# Designing a nanobody against an Imperialibacter lipocalin-like protein

The target is a lipocalin-like domain-containing protein from Imperialibacter, or possibly one domain of it. The site spans β-strands bearing hydrophobic residues (I41, L62, I64, M74, V98, L122) and polar ones (S52, R100, E124, K133), along with nearby loops.

Target sequence: MRTALFTLAAAATLFFTGCKDDDGDASSPLVGTWTLVKTDISGCTNGGNGTSTFTCDDANCLTITMKADNSYQMKTLVNGGVTNDKGTYLLMGDNLEVCRSNGTVCSNGDFALNTVTKSFTLTEIDGATGCTKVTTYKKI

Starting nanobody: QVQLVESGGGLVQPRGSLRLSCAASGFWFAIAQISWYRQAPGKEREMVSTIWLDDGSTNYSDSVKGRFTISRDNAKNTVYLHMNSLKPEDTAVYYCNAQVFMSSPWGQGTQVTVSS

This is the structural model for those sequences.
Amino acid sequence: MRTALFTLAAAATLFFTGCKDDDGDASSPLVGTWTLVKTDISGCTNGGNGTSTFTCDDANCLTITMKADNSYQMKTLVNGGVTNDKGTYLLMGDNLEVCRSNGTVCSNGDFALNTVTKSFTLTEIDGATGCTKVTTYKKI
Amino acid sequence: QVQLVESGGGLVQPRGSLRLSCAASGFWFAIAQISWYRQAPGKEREMVSTIWLDDGSTNYSDSVKGRFTISRDNAKNTVYLHMNSLKPEDTAVYYCNAQVFMSSPWGQGTQVTVSS
């Protein structure tokens, strides 16, 4: 999969991916349920670099379900407590835009899919800290 | 959504101590790390200390190493910054920041003032 280096929001026009079909049809590679497995933080100006790993078990798990209608649902299970968040997403080339249902500001990251490992990464650059955040999700 | 609330700031004498708290609500499990930053008047915001919530490992800026300790209480979804041997140059607004899915939220900040 391709890696893009940008976090800019794109205009809401026509969207395409490396697979070129993101408009809710059955061939979209992002549609499915994914679990968080890793966060890598690098490039920070004065520290804060490092890696966190995550496991999904019966007590603690984060999943993101990306739906064909461009909605998503994030579900977090923590020690028996369940939290849900939802919103919309738009994949334009390698840019993934996410807008939470309770917010007016959207976030952007560079999306890269690996079909062999059934995983994707999302790369975000935080201008305030200089840090690059790469999160890895695996399909379940 | 993750929301962060700092508390515990105040006025303190030199060589004194203070404990800041950063209470998180929302997706605690999804938080990779929490960092304390500070911003003194007329200066850029700078990193102070970071804790990784999966294994508890920590990092400190050189200016605070040996004087400040970052810690966590997972049961309370809270990170602490224990500040000892405080100096006038530690005067700043202290902010906590978290790294989560498609978001890096900041708290509103808590003022720490060390008298000169």

All structures and binding outcomes here are computer predictions, not measurements. Numbering runs sequentially along each chain rather than following an antibody scheme. Each mutant is built on the incumbent, the best design so far, and its mutations are kept only if it takes over that role.

## A30G

The binder's A30, in CDR1, just grazes the target's L62. Is it correct that A30G is predicted to outperform the starting design?

Yes, by a wide margin, and it becomes the incumbent. Glycine lightly brushes the target's L36, F54 and L62, while the binder's Q1 gains a backbone hydrogen bond to the target's D85. These modest changes hardly explain the gain, though glycine may let CDR1 settle differently.

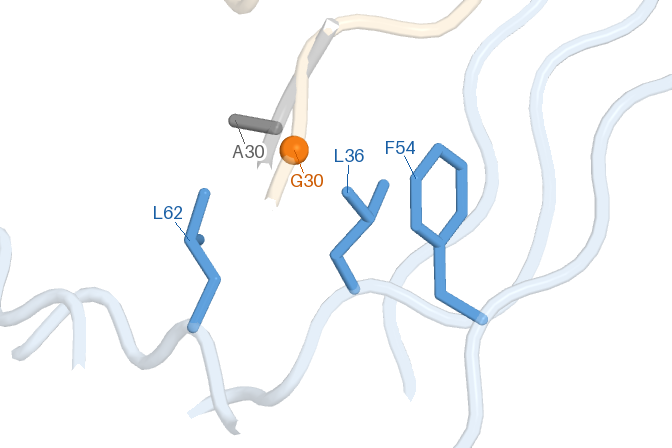
A30G near the target's L36, F54 and L62, with the old side chain gray, the new one orange and target residues blue. These views use one predicted model apiece and draw its polar contacts as dashes; the description keeps to bonds found in a majority of the models.

## M102F

In CDR3, M102 lies against the target's V98, S107, N108, L122 and E124. Which direction does predicted binding move with M102F?

Downward. The ring meets the target's I64, V98 and L122, but the binder's F101 loses its contact with V98. Two adjacent phenylalanines may compete for one hydrophobic patch.

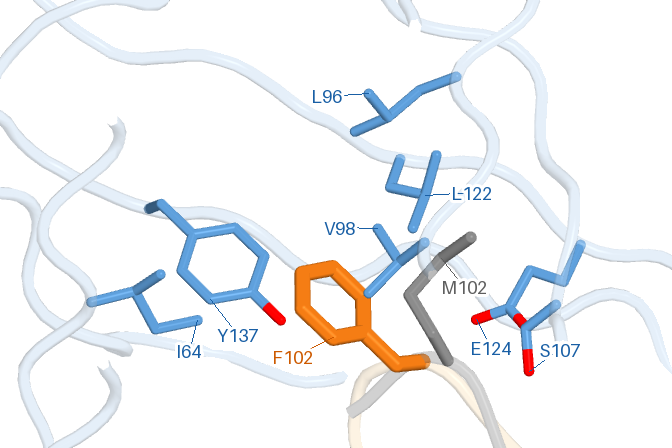
M102F among the target's I64, V98, L122 and E124.

## F101P and S103G

The binder's F101 rests on the target's I64, Y72, M74, V98, L122 and Y137, and S103 makes a backbone hydrogen bond to the target's K133. Is the double mutant expected to bind less or more avidly than the incumbent?

Far more avidly, so both mutations are kept. Proline gives up the ring's packing but retains a backbone bond to the target's R100. Glycine bonds to both E124 and K133, and the binder's M102 now reaches the target's I64. A better-fitting loop is plausible, though neither mutation can be credited alone.

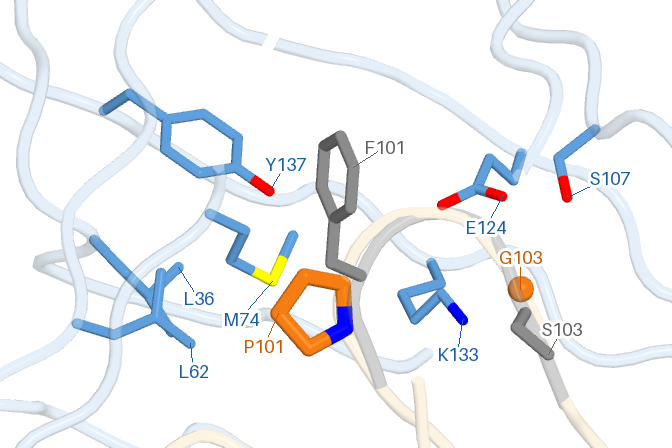
F101P and S103G near the target's M74, E124, K133 and Y137.

## S104Y

The binder's S104 hydrogen-bonds to the target's D126. How does S104Y change modelled binding?

It erodes binding. Tyrosine lies against the target's I125 and D126 and bonds to the I125 backbone, but the D126 bond disappears, as does the binder's M102 backbone bond to E124. The bulkier residue probably disturbs the loop.

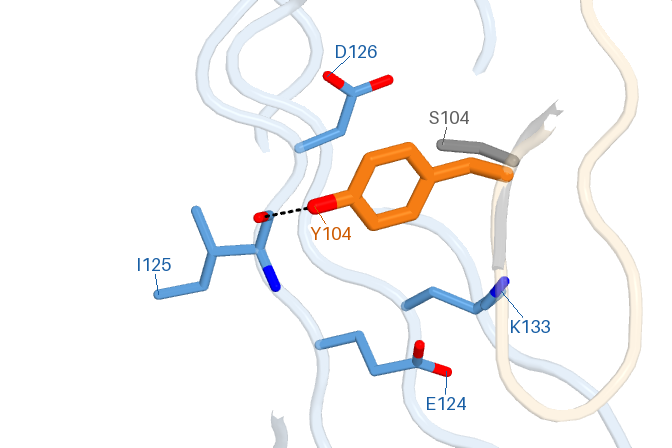
S104Y beside the target's I125 and D126.

## D54Y

In CDR2, D54 touches the target's S52 and hydrogen-bonds to its T53 backbone. How would you characterise the predicted outcome of D54Y?

Severely impaired binding. Tyrosine instead contacts the target's F54 and bonds to the T55 backbone, and the nanobody shifts position. A short polar side chain probably suits this stretch of strand better.

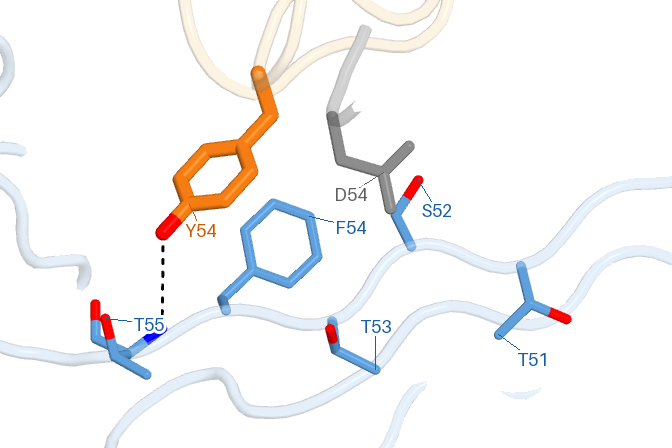
D54Y along the target's strand from T51 to T55.

## W52V

The binder's W52, in CDR2, leans on the target's G48 and N49. Is it correct that W52V outperforms the incumbent in predicted binding?

No, performance is on par, and tryptophan stays. Valine only skims the target's S52, while the binder's T50 picks up G48. The large ring seems dispensable in this pose.

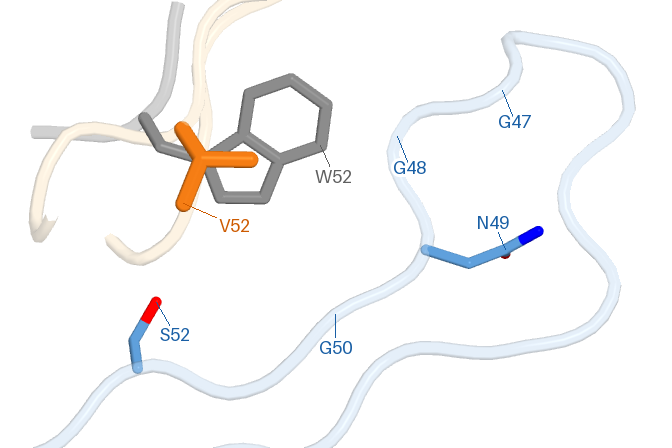
W52V near the target's G48, N49 and S52.

## Q33R, D54N, V100I and M102F

The binder's Q33 touches the target's I41, D54 bonds to the T53 backbone, V100 bonds through its backbone to K133, and M102 contacts I64, V98 and L122. Which way do these four mutations move computed binding?

Upward, and all four join the incumbent. The pose shifts. R33 keeps the I41 contact and bonds to the target's G48 backbone, N54 bonds to the target's S52 and T53, and I100 keeps the K133 bond. F102 covers the target's I64, M74, V98 and L122, perhaps fitting now that proline has replaced the neighbouring ring. The individual contributions cannot be separated.

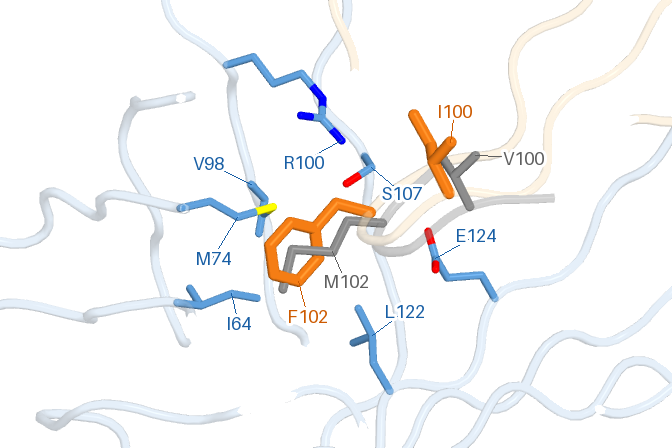
M102F and V100I near the target's I64, M74, V98, R100 and L122.

## G30W and I100E

The binder's G30 now grazes the target's V78, and I100 has its backbone bond to K133. Should this mutant bind less or more avidly in the model?

About equally avidly, so neither mutation is kept. Tryptophan contacts the target's N60, C61 and V78, and glutamate forms a salt bridge with the target's R100. Lost hydrogen bonds from the binder's Q99, P101 and S104 may offset these additions.

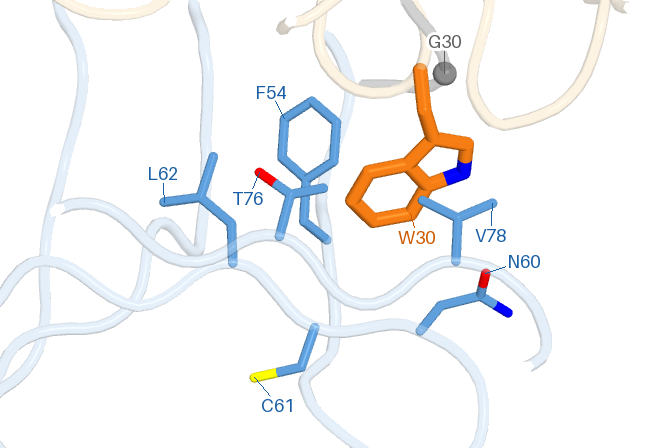
G30W near the target's N60, C61 and V78.

## G30L, R33I, F102R and S104L

The binder's G30 skims the target's V78, R33 bonds to G48, F102 covers the hydrophobic patch, and S104 bonds to D126. What do these mutations do to predicted binding?

They erode it sharply, and the model cannot place the nanobody reliably. A charge on the hydrophobic patch and the removal of two hydrogen-bonding side chains are all plausible causes.

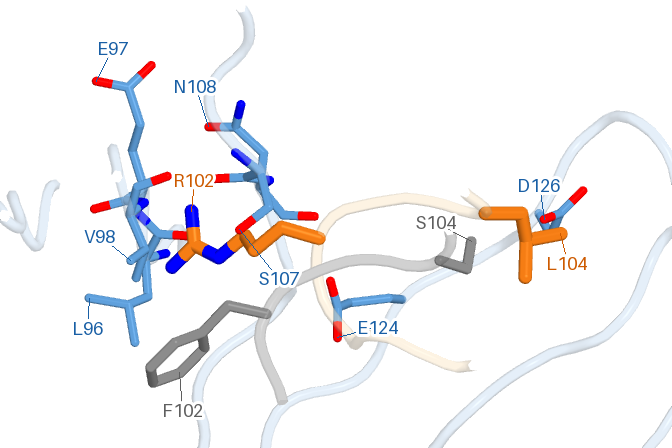
F102R and S104L laid onto the earlier design's pose, near the target's V98, E124 and D126.

## G30D

The binder's G30 makes only glancing contact with the target's V78. What is the expected binding outcome of G30D?

Essentially unchanged binding, so glycine stays. Aspartate rests against V78 without altering other contacts, suggesting that this position has room to spare in the current pose.

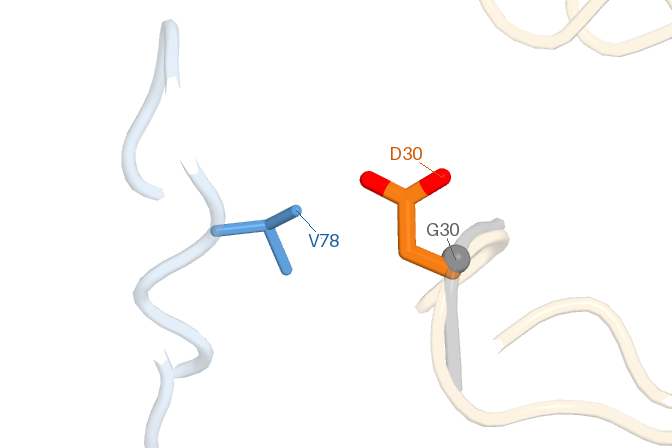
G30D beside the target's V78.

## R33F and P101Y

The binder's R33 contacts the target's I41 and G48, while P101 touches M74 and makes a backbone bond to the target's R100. Is it correct that this mutant is predicted to beat the incumbent?

No, it falls far short, with no dependable binding pose. Phenylalanine cannot make arginine's hydrogen bond, and tyrosine may crowd the binder's F102. Either could be responsible.

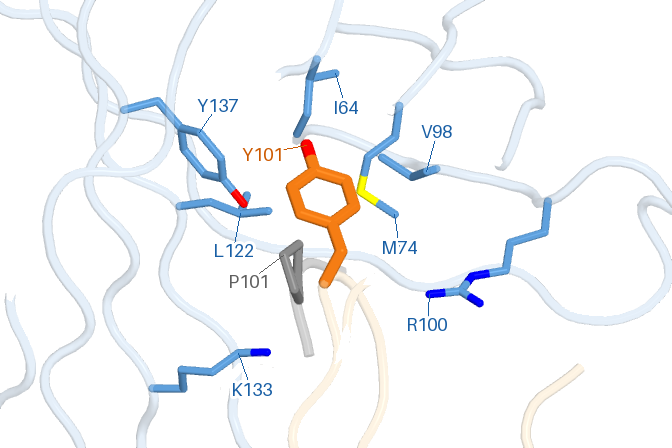
P101Y near the target's M74, V98, R100 and Y137.

## R33W

The binder's R33 lies along the target's I41 and bonds to the G48 backbone. Which direction does modelled binding move with R33W?

Steeply downward. Tryptophan contacts the target's I41, G50 and T51, but the G48 bond is gone. So are the bonds from the binder's framework residues E44, R45 and M47 to the target's N46. Arginine may hold this target loop in position.

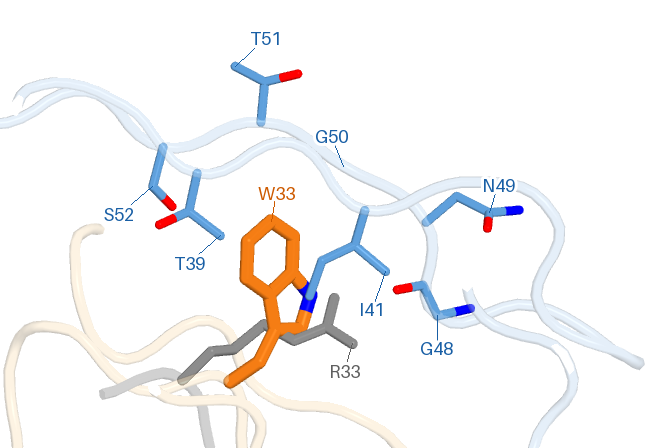
R33W near the target's I41, G48, G50 and T51.

## I100E

The binder's I100 bonds to the target's K133 through its backbone. With I100E alone, is predicted binding less or more avid?

About equally avid, and isoleucine stays. The salt bridge to the target's R100 forms again, and the binder's S104 trades the target's D126 for K133. Bonds from the binder's Q99 and P101 are lost, apparently cancelling the benefit. The matching outcome with G30W present suggests that tryptophan adds little.

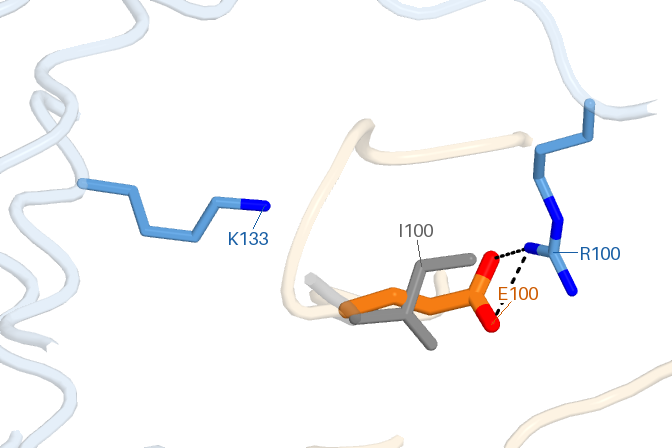
I100E with the target's R100 and K133.

## F102K and G103R

The binder's F102 sits on the target's I64, M74, V98 and L122, and G103 makes backbone bonds to E124 and K133. How do these mutations change computed binding?

They weaken it greatly, leaving no trustworthy pose. Lysine is a poor match for a hydrophobic patch, and arginine may not fit where glycine sits, but their effects are not separated.

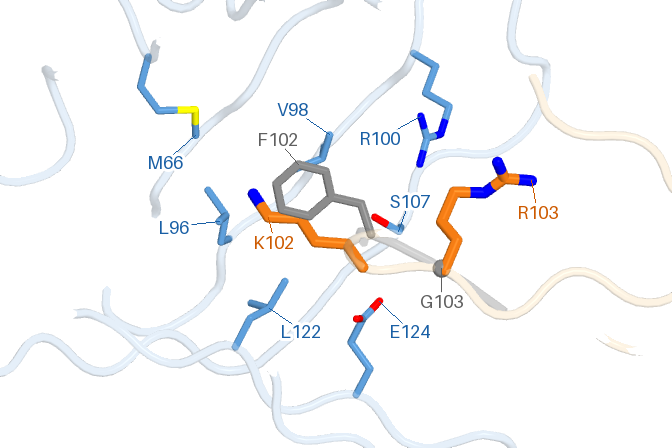
F102K and G103R laid onto the earlier design's pose, near the target's V98, L122 and E124.

## G30A and G103P

The binder's G30 brushes the target's V78, and G103 bonds to E124 and K133. How would you describe this mutant's predicted binding?

It is impaired. Alanine touches V78, while proline loses both backbone bonds and the binder's F102 slips off the target's L122. Proline, with no backbone NH, is the likelier cause, since position 30 tolerates larger residues in this pose.

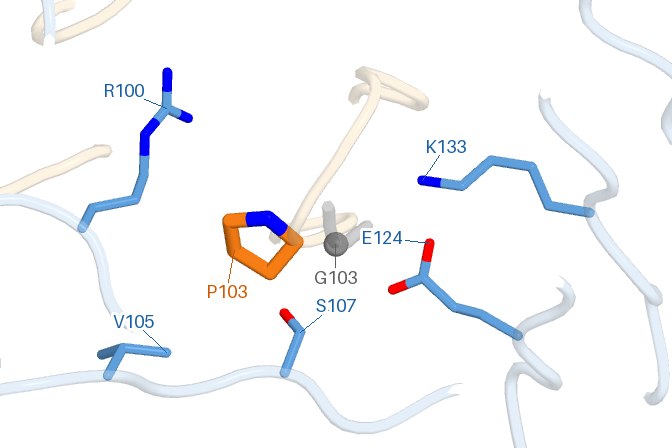
G103P near the target's R100, S107, E124 and K133.

## R33S and G103T

The binder's R33 reaches the target's I41 and G48, and G103 links to E124 and K133. Is it correct that this mutant outperforms the incumbent in the model?

No, it underperforms badly. Serine scarcely reaches I41, threonine keeps only the K133 bond, and the framework's bonds to the target's N46 vanish. Both mutations remove hydrogen bonds, so both may contribute.

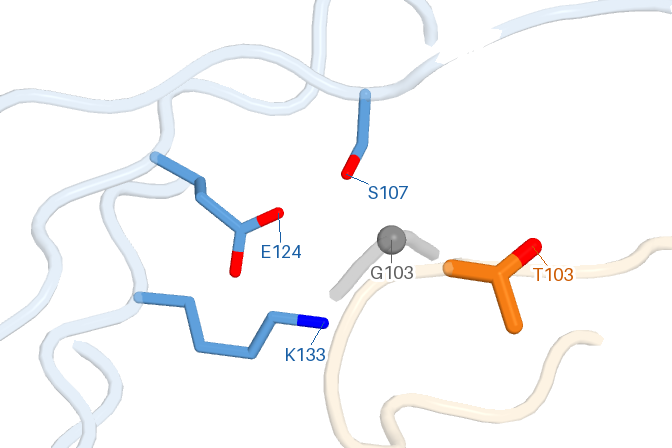
G103T near the target's S107, E124 and K133.

## R33T

The binder's R33 runs past the target's I41 to bond with G48. Where does predicted binding go with R33T alone?

Far downward. Threonine merely grazes the target's S52, and the binder's W52 loses contact with the target's T39, I41 and T51. Since tryptophan also fares poorly here, arginine's combination of reach and hydrogen bonding seems to matter more than bulk.

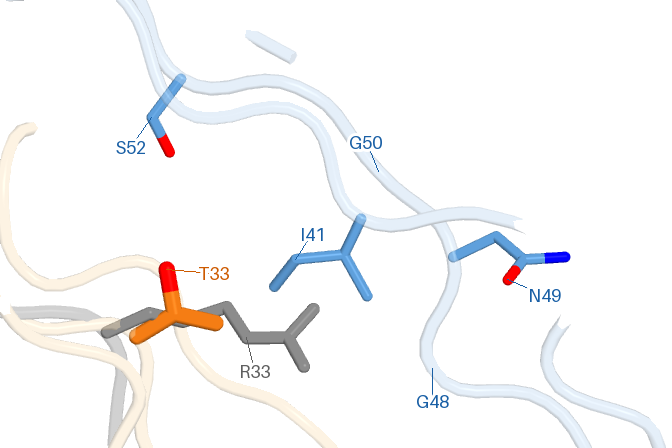
R33T near the target's I41, G48 and S52.

## The resulting design

The best design carries A30G, Q33R, D54N, V100I, F101P, M102F and S103G. It is predicted to bind far better than the starting nanobody, with a confidently modelled interface.

Final sequence: QVQLVESGGGLVQPRGSLRLSCAASGFWFGIARISWYRQAPGKEREMVSTIWLNDGSTNYSDSVKGRFTISRDNAKNTVYLHMNSLKPEDTAVYYCNAQIPFGSPWGQGTQVTVSS

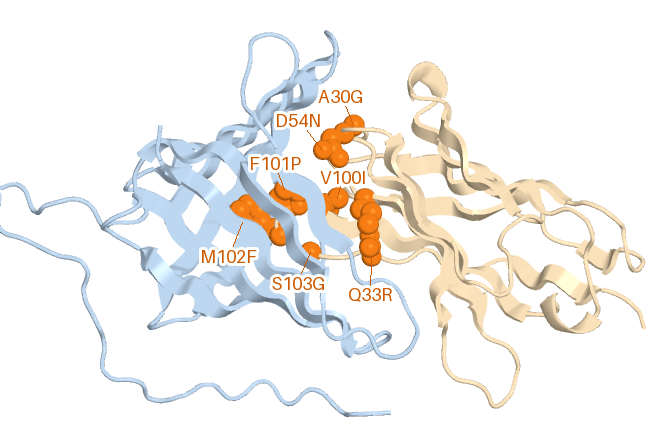
The whole final complex, with the target pale blue, the binder pale orange and side chains that differ from the start as orange spheres.

## What this target wants from a binder

The predictions favor a CDR3 that places one hydrophobic side chain, F102, on the target's I64, M74, V98 and L122. Flanking it, P101 and G103 make backbone bonds to the target's R100, E124 and K133, and the small polar S104 reaches D126.

Outside CDR3, they favor arginine at binder position 33, spanning the target's I41 and G48, and a short polar residue at 54 to bond with the target's S52–T53 stretch. The framework adds bonds to the target's N46. Glycine helps at binder position 30 in the starting design, though that position later proves tolerant, and position 100 accepts isoleucine or glutamate.

The predictions disfavor tryptophan or threonine at 33, tyrosine at 54 or 104, and adjacent aromatic rings at 101 and 102. Positive charge at 102 and replacing G103 also look risky, although that evidence comes only from combined mutations. Extra contacts bring no predicted benefit when they cost the hydrogen bonds already in place.